User: The target is an acyl carrier protein from an unclassified Pseudomonas.

Target sequence: METKRDKTQLTKAIIDLFVSTIGFIPRDAVTLKTNFIRDFAIIDDDLTCFMMQVKWQYQLKPEAGDWERIETIEEVVDLILAKPDL

Starting nanobody, numbered sequentially along the chain: QVQLVESGGGLVQAGGSLRLSCAASGFTDGIIYTHWYRQAPGKEREWVAAIPFRNNATHYADSVKGRFTISRDNAKNTVYLQMNSLKPEDTAVYYCNVVARIRPLRYEHYWGQGTQVTVSS

Co-folded model of the target and the binder:
């Protein structure tokens, strides 16, 4: 019996990863709608590090088009949820 | 080396207002963010509000939204916390936290000594 992935649980994990990687953002300031650039003015190099950690942890394929348009926590979560189970 | 001085605390009745100030001096290069935190006796330090250095995309804890406003005066190197409709639950030592980015993913946090806010019923 496969355990269904829960968007709520994944959201918590992605927010935890974001806060641990970007070490100045209070967890209470982060939501699904958080925009990486507009809301926190995160420097591009730091955001790249976070996105690489997401790619590695969730074994996502490095397709440039998918990542160029991601601006929010929800879009990261949705990208992971769209990945087919193996 | 960033030095921070908080001021503006005091005793106020419930429903009243206070304006806290956080004045930064010294080497302020690389400052990216300022937070306000608070800590009541016997409790963990709690995040209250934040303002980025580059813009006015302010953020607030749910417990203070609509009552508190964070702002910045760049000419004075000062960040303010306007606190309105104060409640006894807002009683705490309020701390200013300034963040500087020294290199990718390396942040230094500077803390003031705190200013006491006491809200009586």
């Amino acid at each position: 019996m496969e355990t269904k992935r829960d968007k709520t649980q994944l959201t918590k994990a992605i927010i935890d990863l974001f806060v641990s990687t970007i070490g100045f953002i209070p967890r209470d300031a982060v939501t699904l709608k958080t925009n990486f650039i507009r809301d926190f003015a995160i420097i591009d190099d730091d955001l790249t590090c976070f996105m690489m950690q997401v790619k590695w942890q969730y074994q996502l394929k490095p397709e440039a088009g998918d990542w160029e348009r991601i601006e929010t926590i929800e879009e990261v979560v949705d990208l992971i949820l769209a990945k087919p189970d193996l | 080396q960033v030095q921070l001085v908080e001021s503006g605390g005091g005793l106020v009745q419930a429903g009243g207002s206070l304006r806290l100030s956080c004045a930064a001096s010294g080497f302020t290069d690389g400052i990216i963010y300022t937070h306000w935190y608070r800590q009541a006796p016997g409790k963990e330090r709690e995040w209250v509000a934040a303002i980025p250095f580059r813009n006015n995309a302010t953020h607030y804890a749910d417990s203070v939204k609509g009552r508190f406003t964070i702002s910045r005066d760049n000419a004075k190197n000062t960040v303010y916390l306007q606190m309105n409709s104060l409640k006894p639950e807002d009683t705490a030592v309020y701390y200013c936290n300034v963040v500087a980015r020294i290199r990718p993913l390396r942040y230094e946090h500077y803390w003031g000594q705190g200013t006491q806010v006491t809200v009586s019923s």

Expert: Every structure and every effect on binding here is a computational prediction, not a measurement.

User: The first mutant of the nanobody is Y33R+V99F+L105I+Y107R. What do the old residues touch, and does it raise predicted binding?

Expert: Tyr33 in CDR1 packs against the target's Phe24 and Phe40. In CDR3, Val99 meets target Phe24, Leu105 meets Thr21, Asp46 and Cys49, and Tyr107 covers Ile22, Gly23 and Phe24 while hydrogen bonding to Asp46.

Predicted binding drops, and no reliable pose emerges. Two arginines may suit this largely nonpolar surface poorly, but no single change can be blamed.

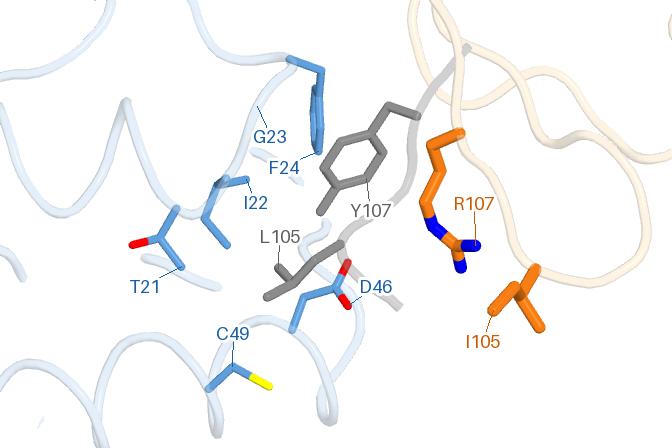
Y107R and L105I overlaid on the earlier pose near target Phe24 and Asp46, with old side chains gray, new ones orange and target residues blue. Each close-up shows one of several predicted models, with close polar atoms joined by dashes; the text goes by what most predictions agree on, which may be fewer bonds.

User: Is Y33G+H35G+A57D+L105V predicted to bind more strongly than the starting design?

Expert: Besides Tyr33 and Leu105, this replaces CDR1's His35, which hydrogen bonds to the target's Phe24 backbone and touches Pro26, and CDR2's Ala57, which rests on target Asp39.

No, predicted binding weakens, again without a dependable pose. Removing two rings and placing an acid beside the target's Asp39 could both contribute.

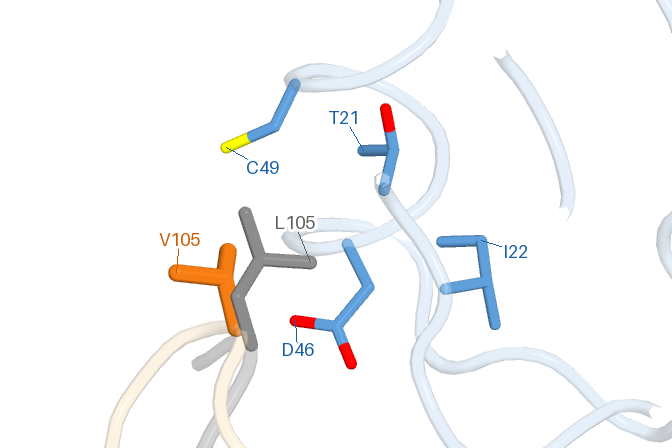
L105V overlaid on the earlier pose, with target Thr21, Ile22, Asp46 and Cys49.

User: Sort P104T into one of three predicted bins: stronger binder, weaker binder or no change.

Expert: Pro104 in CDR3 only grazes the target's Asp45 and Asp46.

The prediction is a stronger binder, so this becomes the current lead. Thr104 packs against target Asp45. A small polar residue plausibly suits this acidic helix, and losing proline may let the loop settle closer.

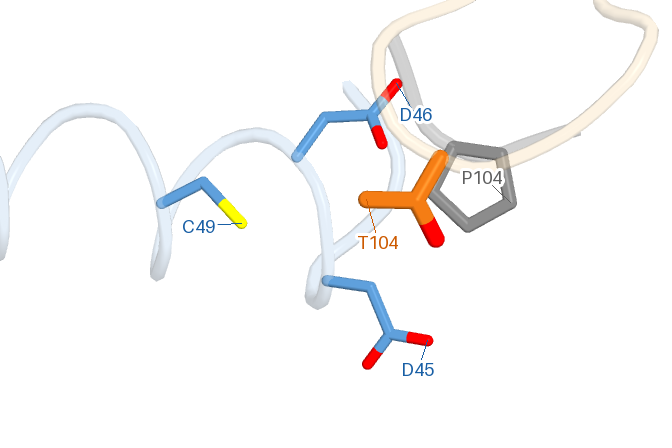
P104T beside target Asp45, Asp46 and Cys49.

User: Say whether adding R101I raises computed binding.

Expert: Arg101 in CDR3 lies against the target's Ile43 and forms a salt bridge with Asp46.

It doesn't; predicted binding falls sharply, and the model cannot place the nanobody with confidence. Isoleucine has neither arginine's reach nor its charge, so the loss of the salt bridge is a likely cause.

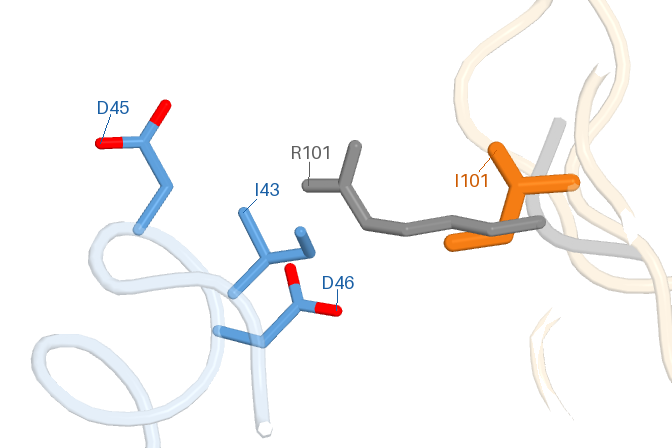
R101I overlaid on the earlier pose, with target Ile43, Asp45 and Asp46.

User: Is Y33I predicted to bring stronger binding than the current lead?

Expert: In the current lead, Tyr33 contacts the target's Phe24 and Phe40 and hydrogen bonds to the Asp39 backbone.

Yes, predicted binding is much stronger, and Ile33 is carried forward with Thr104. Isoleucine keeps both phenylalanine contacts, although the hydrogen bond goes and the nanobody's His109 stops packing on target Phe24. The contacts alone don't explain the gain; perhaps a compact hydrophobic side chain fits the two rings more comfortably.

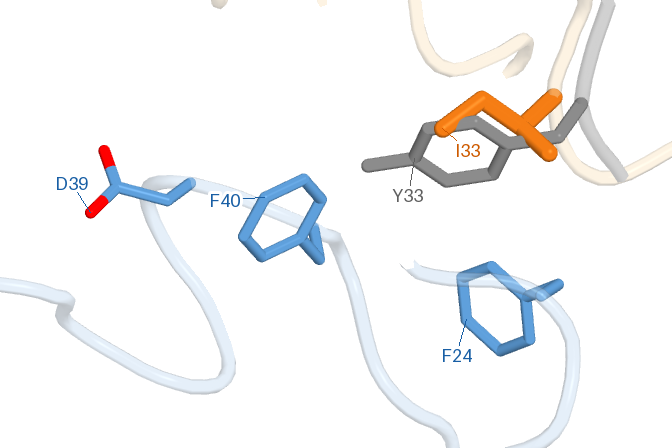
Y33I with target Phe24, Asp39 and Phe40.

User: Which bin is A57G predicted to fall into: stronger, weaker or unchanged?

Expert: Ala57 rests its methyl group on the target's Asp39.

This is a weaker binder in the prediction. Gly57 makes no lasting contact with the target. Even that small patch of packing seems useful, and glycine may also loosen CDR2.

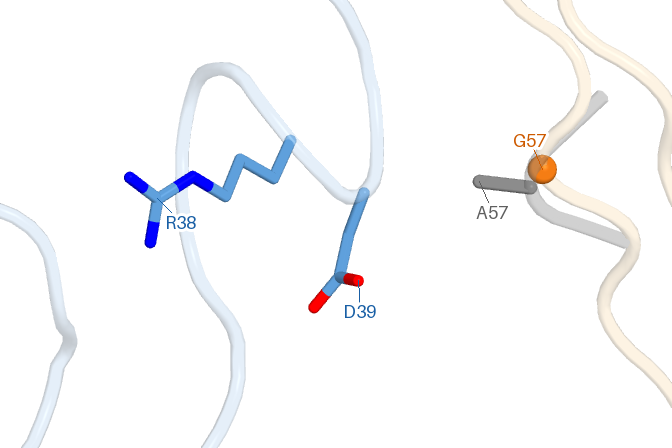
A57G near target Arg38 and Asp39.

User: Does L105F raise modelled binding?

Expert: Leu105 nestles among the target's Thr21, Asp46 and Cys49, and its backbone hydrogen bonds to Asp46.

No, it lowers predicted binding. Phe105 keeps those neighbors and reaches target Ile22 and Phe50, but the backbone hydrogen bond disappears, and the nanobody's Thr104 shifts from target Asp45 to Cys49. The ring probably displaces the loop, so touching more residues brings no benefit.

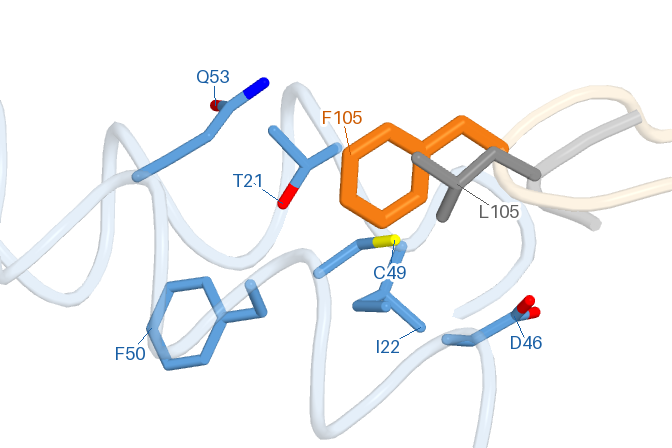
L105F among target Thr21, Ile22, Asp46, Cys49 and Phe50.

User: Is I33Y+R101K+T104A+L105N expected to bind more strongly than the current lead?

Expert: Ile33 contacts the target's Phe24 and Phe40, Arg101 pairs with Asp46, Thr104 touches Asp45, and Leu105 sits by Thr21 and Cys49.

No, predicted binding weakens greatly, with no trustworthy pose. The mutant gives up both earlier gains and makes a hydrophobic contact polar, so it cannot tell us whether lysine alone could replace Arg101.

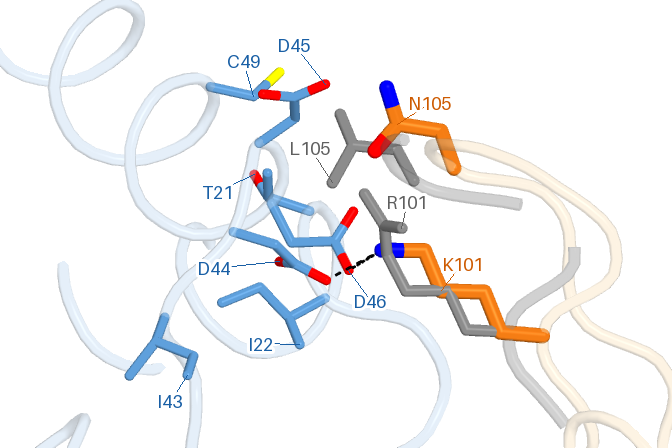
L105N and R101K near target Thr21, Ile43, Asp46 and Cys49.

User: Sort Y107W by predicted binding: stronger, weaker or no change?

Expert: Tyr107 lies along the target's loop of Ile22, Gly23 and Phe24 and hydrogen bonds to Asp46.

It is predicted to be a much weaker binder. Trp107 still covers target Gly23 and Phe24, but hydrogen bonds to the Ile22 backbone instead of Asp46. The nanobody's Pro52 gains target Phe40, while Ile33 loses Phe40, Arg101 loses Ile43 and Thr104 loses Asp45. The larger ring, lacking tyrosine's hydroxyl, seems to unsettle the wider interface.

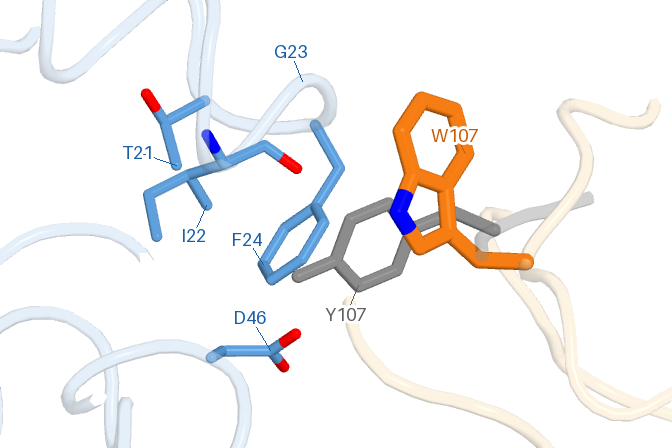
Y107W with target Ile22, Gly23, Phe24 and Asp46.

User: Say whether L105R raises predicted binding.

Expert: Leu105 supplies nonpolar packing against the target's Thr21 and Cys49, along with its backbone bond to Asp46.

It doesn't; computed binding is far lower. Arg105 makes a salt bridge with target Asp46, bonds to the Thr21 backbone and still touches Cys49. However, its own backbone bond is gone, and the nanobody's Tyr107 loses target Ile22 and Gly23. As with phenylalanine, a larger side chain apparently disturbs a fit that suits leucine.

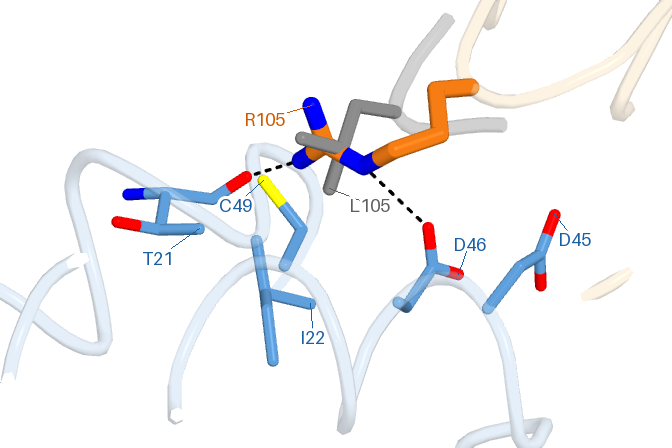
L105R near target Thr21, Asp45, Asp46 and Cys49.

User: Is R101G predicted to give stronger binding than the current lead?

Expert: This removes the side chain that touches the target's Ile43 and pairs with Asp46.

No, predicted binding is much weaker. Gly101 has no stable contact, and CDR3 rearranges. Its Thr104 leaves target Asp45 for Ile22 and Asp46, Tyr107 bonds to the Gly23 backbone, and Leu105 loses both Thr21 and its bond to Asp46. Together with R101I, this suggests that arginine anchors the loop.

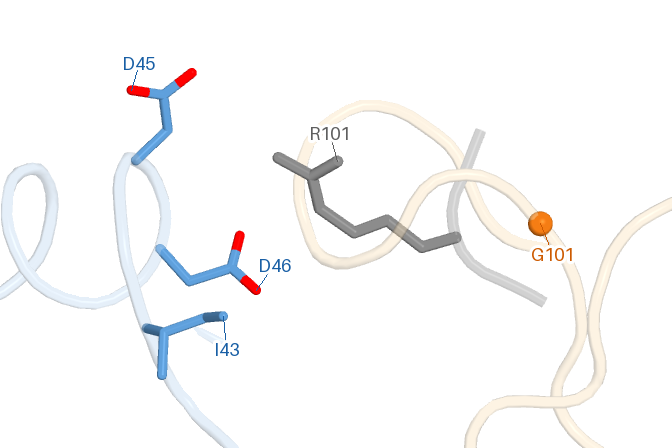
R101G with target Ile43, Asp45 and Asp46.

User: Which of the three bins fits I32V+P52V+F53A+A57K?

Expert: Ile32 in CDR1 touches the target's Phe24. In CDR2, Pro52 only brushes target Asp39 and Phe40, Phe53 has no consistent contact, and Ala57 rests on Asp39.

The prediction is a stronger binder, and all four changes join the current lead. Val32 keeps target Phe24, Val52 packs against Phe40, and Lys57 adds a salt bridge to its packing on Asp39. Ala53 makes no steady contact, while neighboring Arg54 now reaches target Ala41. The charge pair and extra packing are plausible reasons, though no change is isolated.

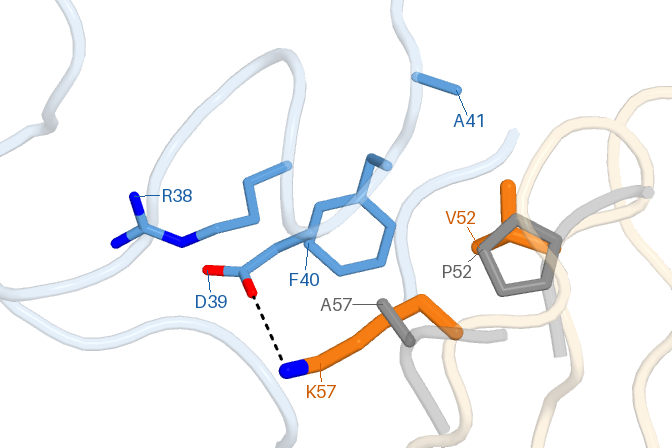
A57K and P52V beside target Arg38, Asp39, Phe40 and Ala41.

User: Does I33V+V52L+R101L+Y107I raise computed binding?

Expert: Ile33 and Val52 share the target's Phe40, and Ile33 also meets Phe24. Arg101 and Tyr107 both bond to target Asp46, while packing on Ile43 and the Phe24 loop respectively.

No, it lowers predicted binding steeply and leaves the pose uncertain. Losing two polar partners of the target's Asp46 fits the earlier setbacks at these positions, but the effects of Val33 and Leu52 cannot be separated out.

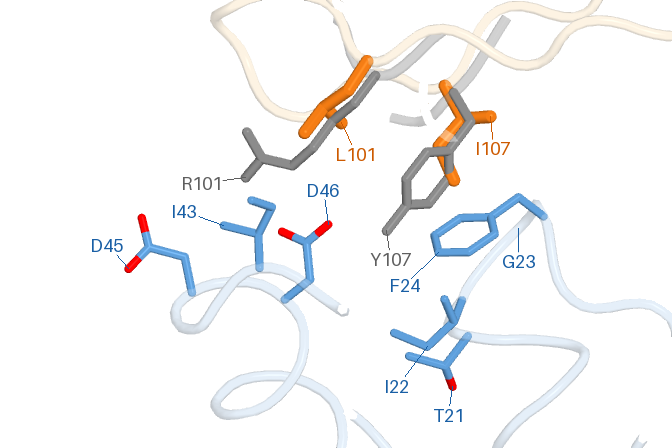
Y107I and R101L overlaid on the earlier pose, near target Phe24, Ile43 and Asp46.

User: Is I33Y+R101M+Y107S+H109Q predicted to bind more strongly than the current lead?

Expert: Along with Ile33, Arg101 and Tyr107, whose contacts are as just described, this replaces CDR3's His109, which hydrogen bonds to the target's Gly23 backbone.

No, binding is expected to weaken greatly. Tyr33 trades target Phe24 for Ile25 and bonds to the Phe40 backbone, Met101 finds no steady partner, and Ser107 and Gln109 touch only Phe24. The nanobody's Val32, His59 and Thr104 each lose a contact too. The lost bonds to target Asp46 probably matter, but the blame may be shared.

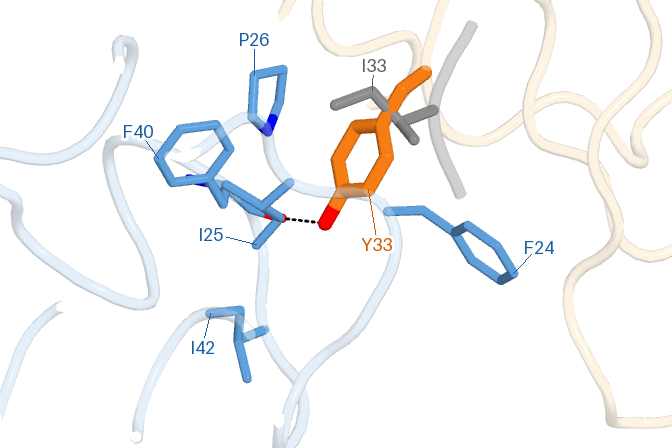
I33Y with target Phe24, Ile25, Pro26 and Phe40.

User: Sort I33Y on its own: is predicted binding stronger, weaker or unchanged?

Expert: Ile33 packs against the target's Phe24 and Phe40, now with Val52 also on Phe40.

It is a much weaker binder by prediction. Tyr33 touches both rings and bonds to the target's Phe40 backbone. The nanobody's Leu105 gains target Ile22, but Val32 loses Phe24, Tyr107 loses Gly23, and His109 swaps its Gly23 bond for packing on Phe24. Isoleucine is thus favored in two backgrounds, probably because tyrosine's bulk shifts its neighbors.

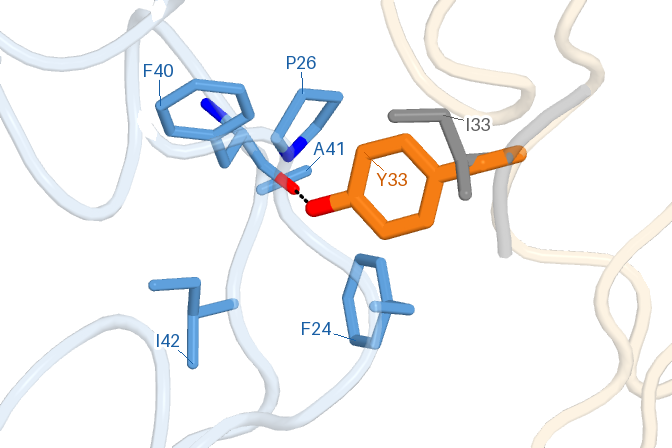
I33Y near target Phe24, Phe40, Ala41 and Ile42.

User: Say whether V52T raises modelled binding.

Expert: Val52 packs against the target's Phe40.

It doesn't; predicted binding is about flat, and the current lead keeps valine. Thr52 makes the same contact. The two side chains have similar branched shapes, so this spot seems to tolerate a hydroxyl when the shape is kept.

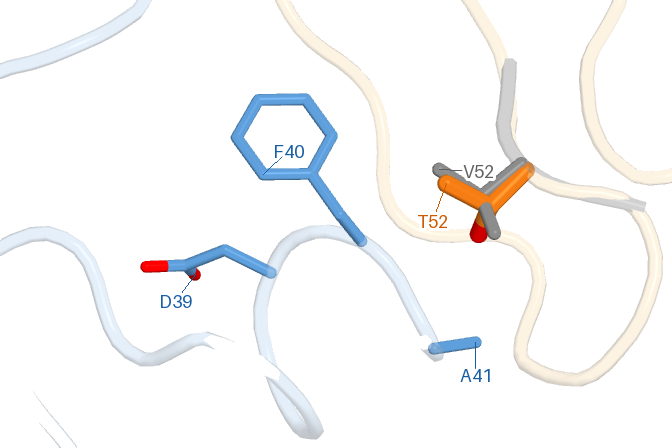
V52T with target Asp39, Phe40 and Ala41.

User: Is N55R expected to bring stronger binding than the current lead?

Expert: Asn55 in CDR2 hydrogen bonds to the backbone of the target's Arg38.

No, predicted binding weakens substantially. Arg55 holds no stable contact, and the nanobody's Thr104 loses target Asp45. Arginine is probably too long to reproduce the bond, and it may be repelled by the target's Arg38.

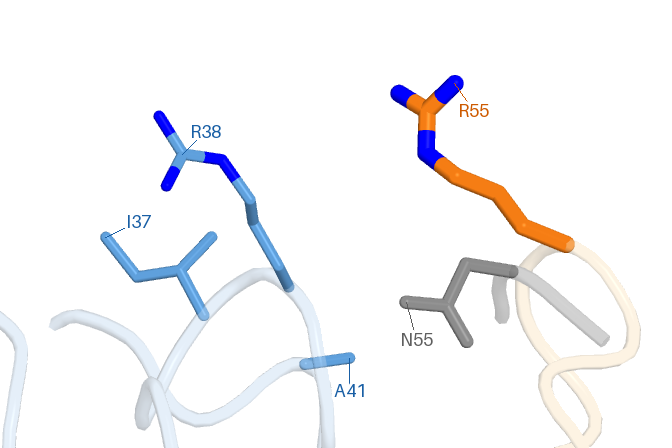
N55R near target Ile37, Arg38 and Ala41.

User: Which design is best overall?

Expert: It is the one carrying I32V+Y33I+P52V+F53A+A57K+P104T. It has a confidently modelled interface and is predicted to bind far better than the start.

Final sequence: QVQLVESGGGLVQAGGSLRLSCAASGFTDGIVITHWYRQAPGKEREWVAAIVARNNKTHYADSVKGRFTISRDNAKNTVYLQMNSLKPEDTAVYYCNVVARIRTLRYEHYWGQGTQVTVSS

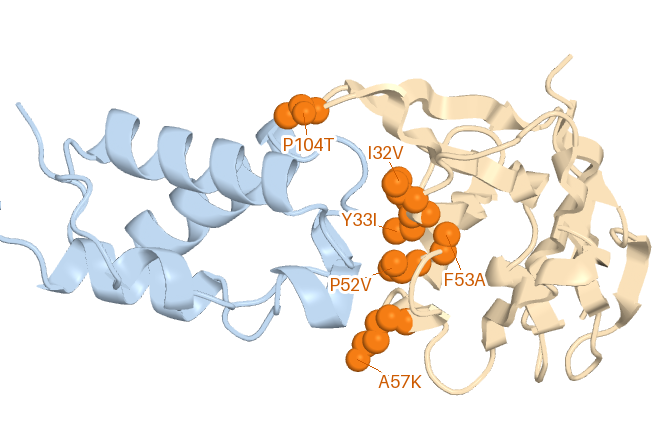
The final complex, with the target pale blue, the nanobody pale orange and side chains that differ from the start as orange spheres.

User: What does this target want from a binder?

Expert: The predictions favor compact nonpolar side chains against the target's Phe24 and Phe40, above all Ile33, supported by Val32, Val99 and a valine or threonine at 52. Around target Asp45 and Asp46, they favor Arg101 for its salt bridge, Tyr107 for its ring and hydroxyl, Leu105 for its fit and backbone bond, and threonine over proline at 104.

On the CDR2 side, they favor the short, polar Asn55 at the target's Arg38 backbone and a side chain against Asp39, where Lys57 is part of a favorable group of changes. The nanobody's His35, Trp47, His59 and His109 also contact the target, but none is tested alone.

The changes to avoid are tyrosine at 33, bulkier residues at 105 or 107, glycine at 57, arginine at 55 and loss of the charge at 101. In these models, a new hydrogen bond or salt bridge tends not to pay when it displaces the contacts around it.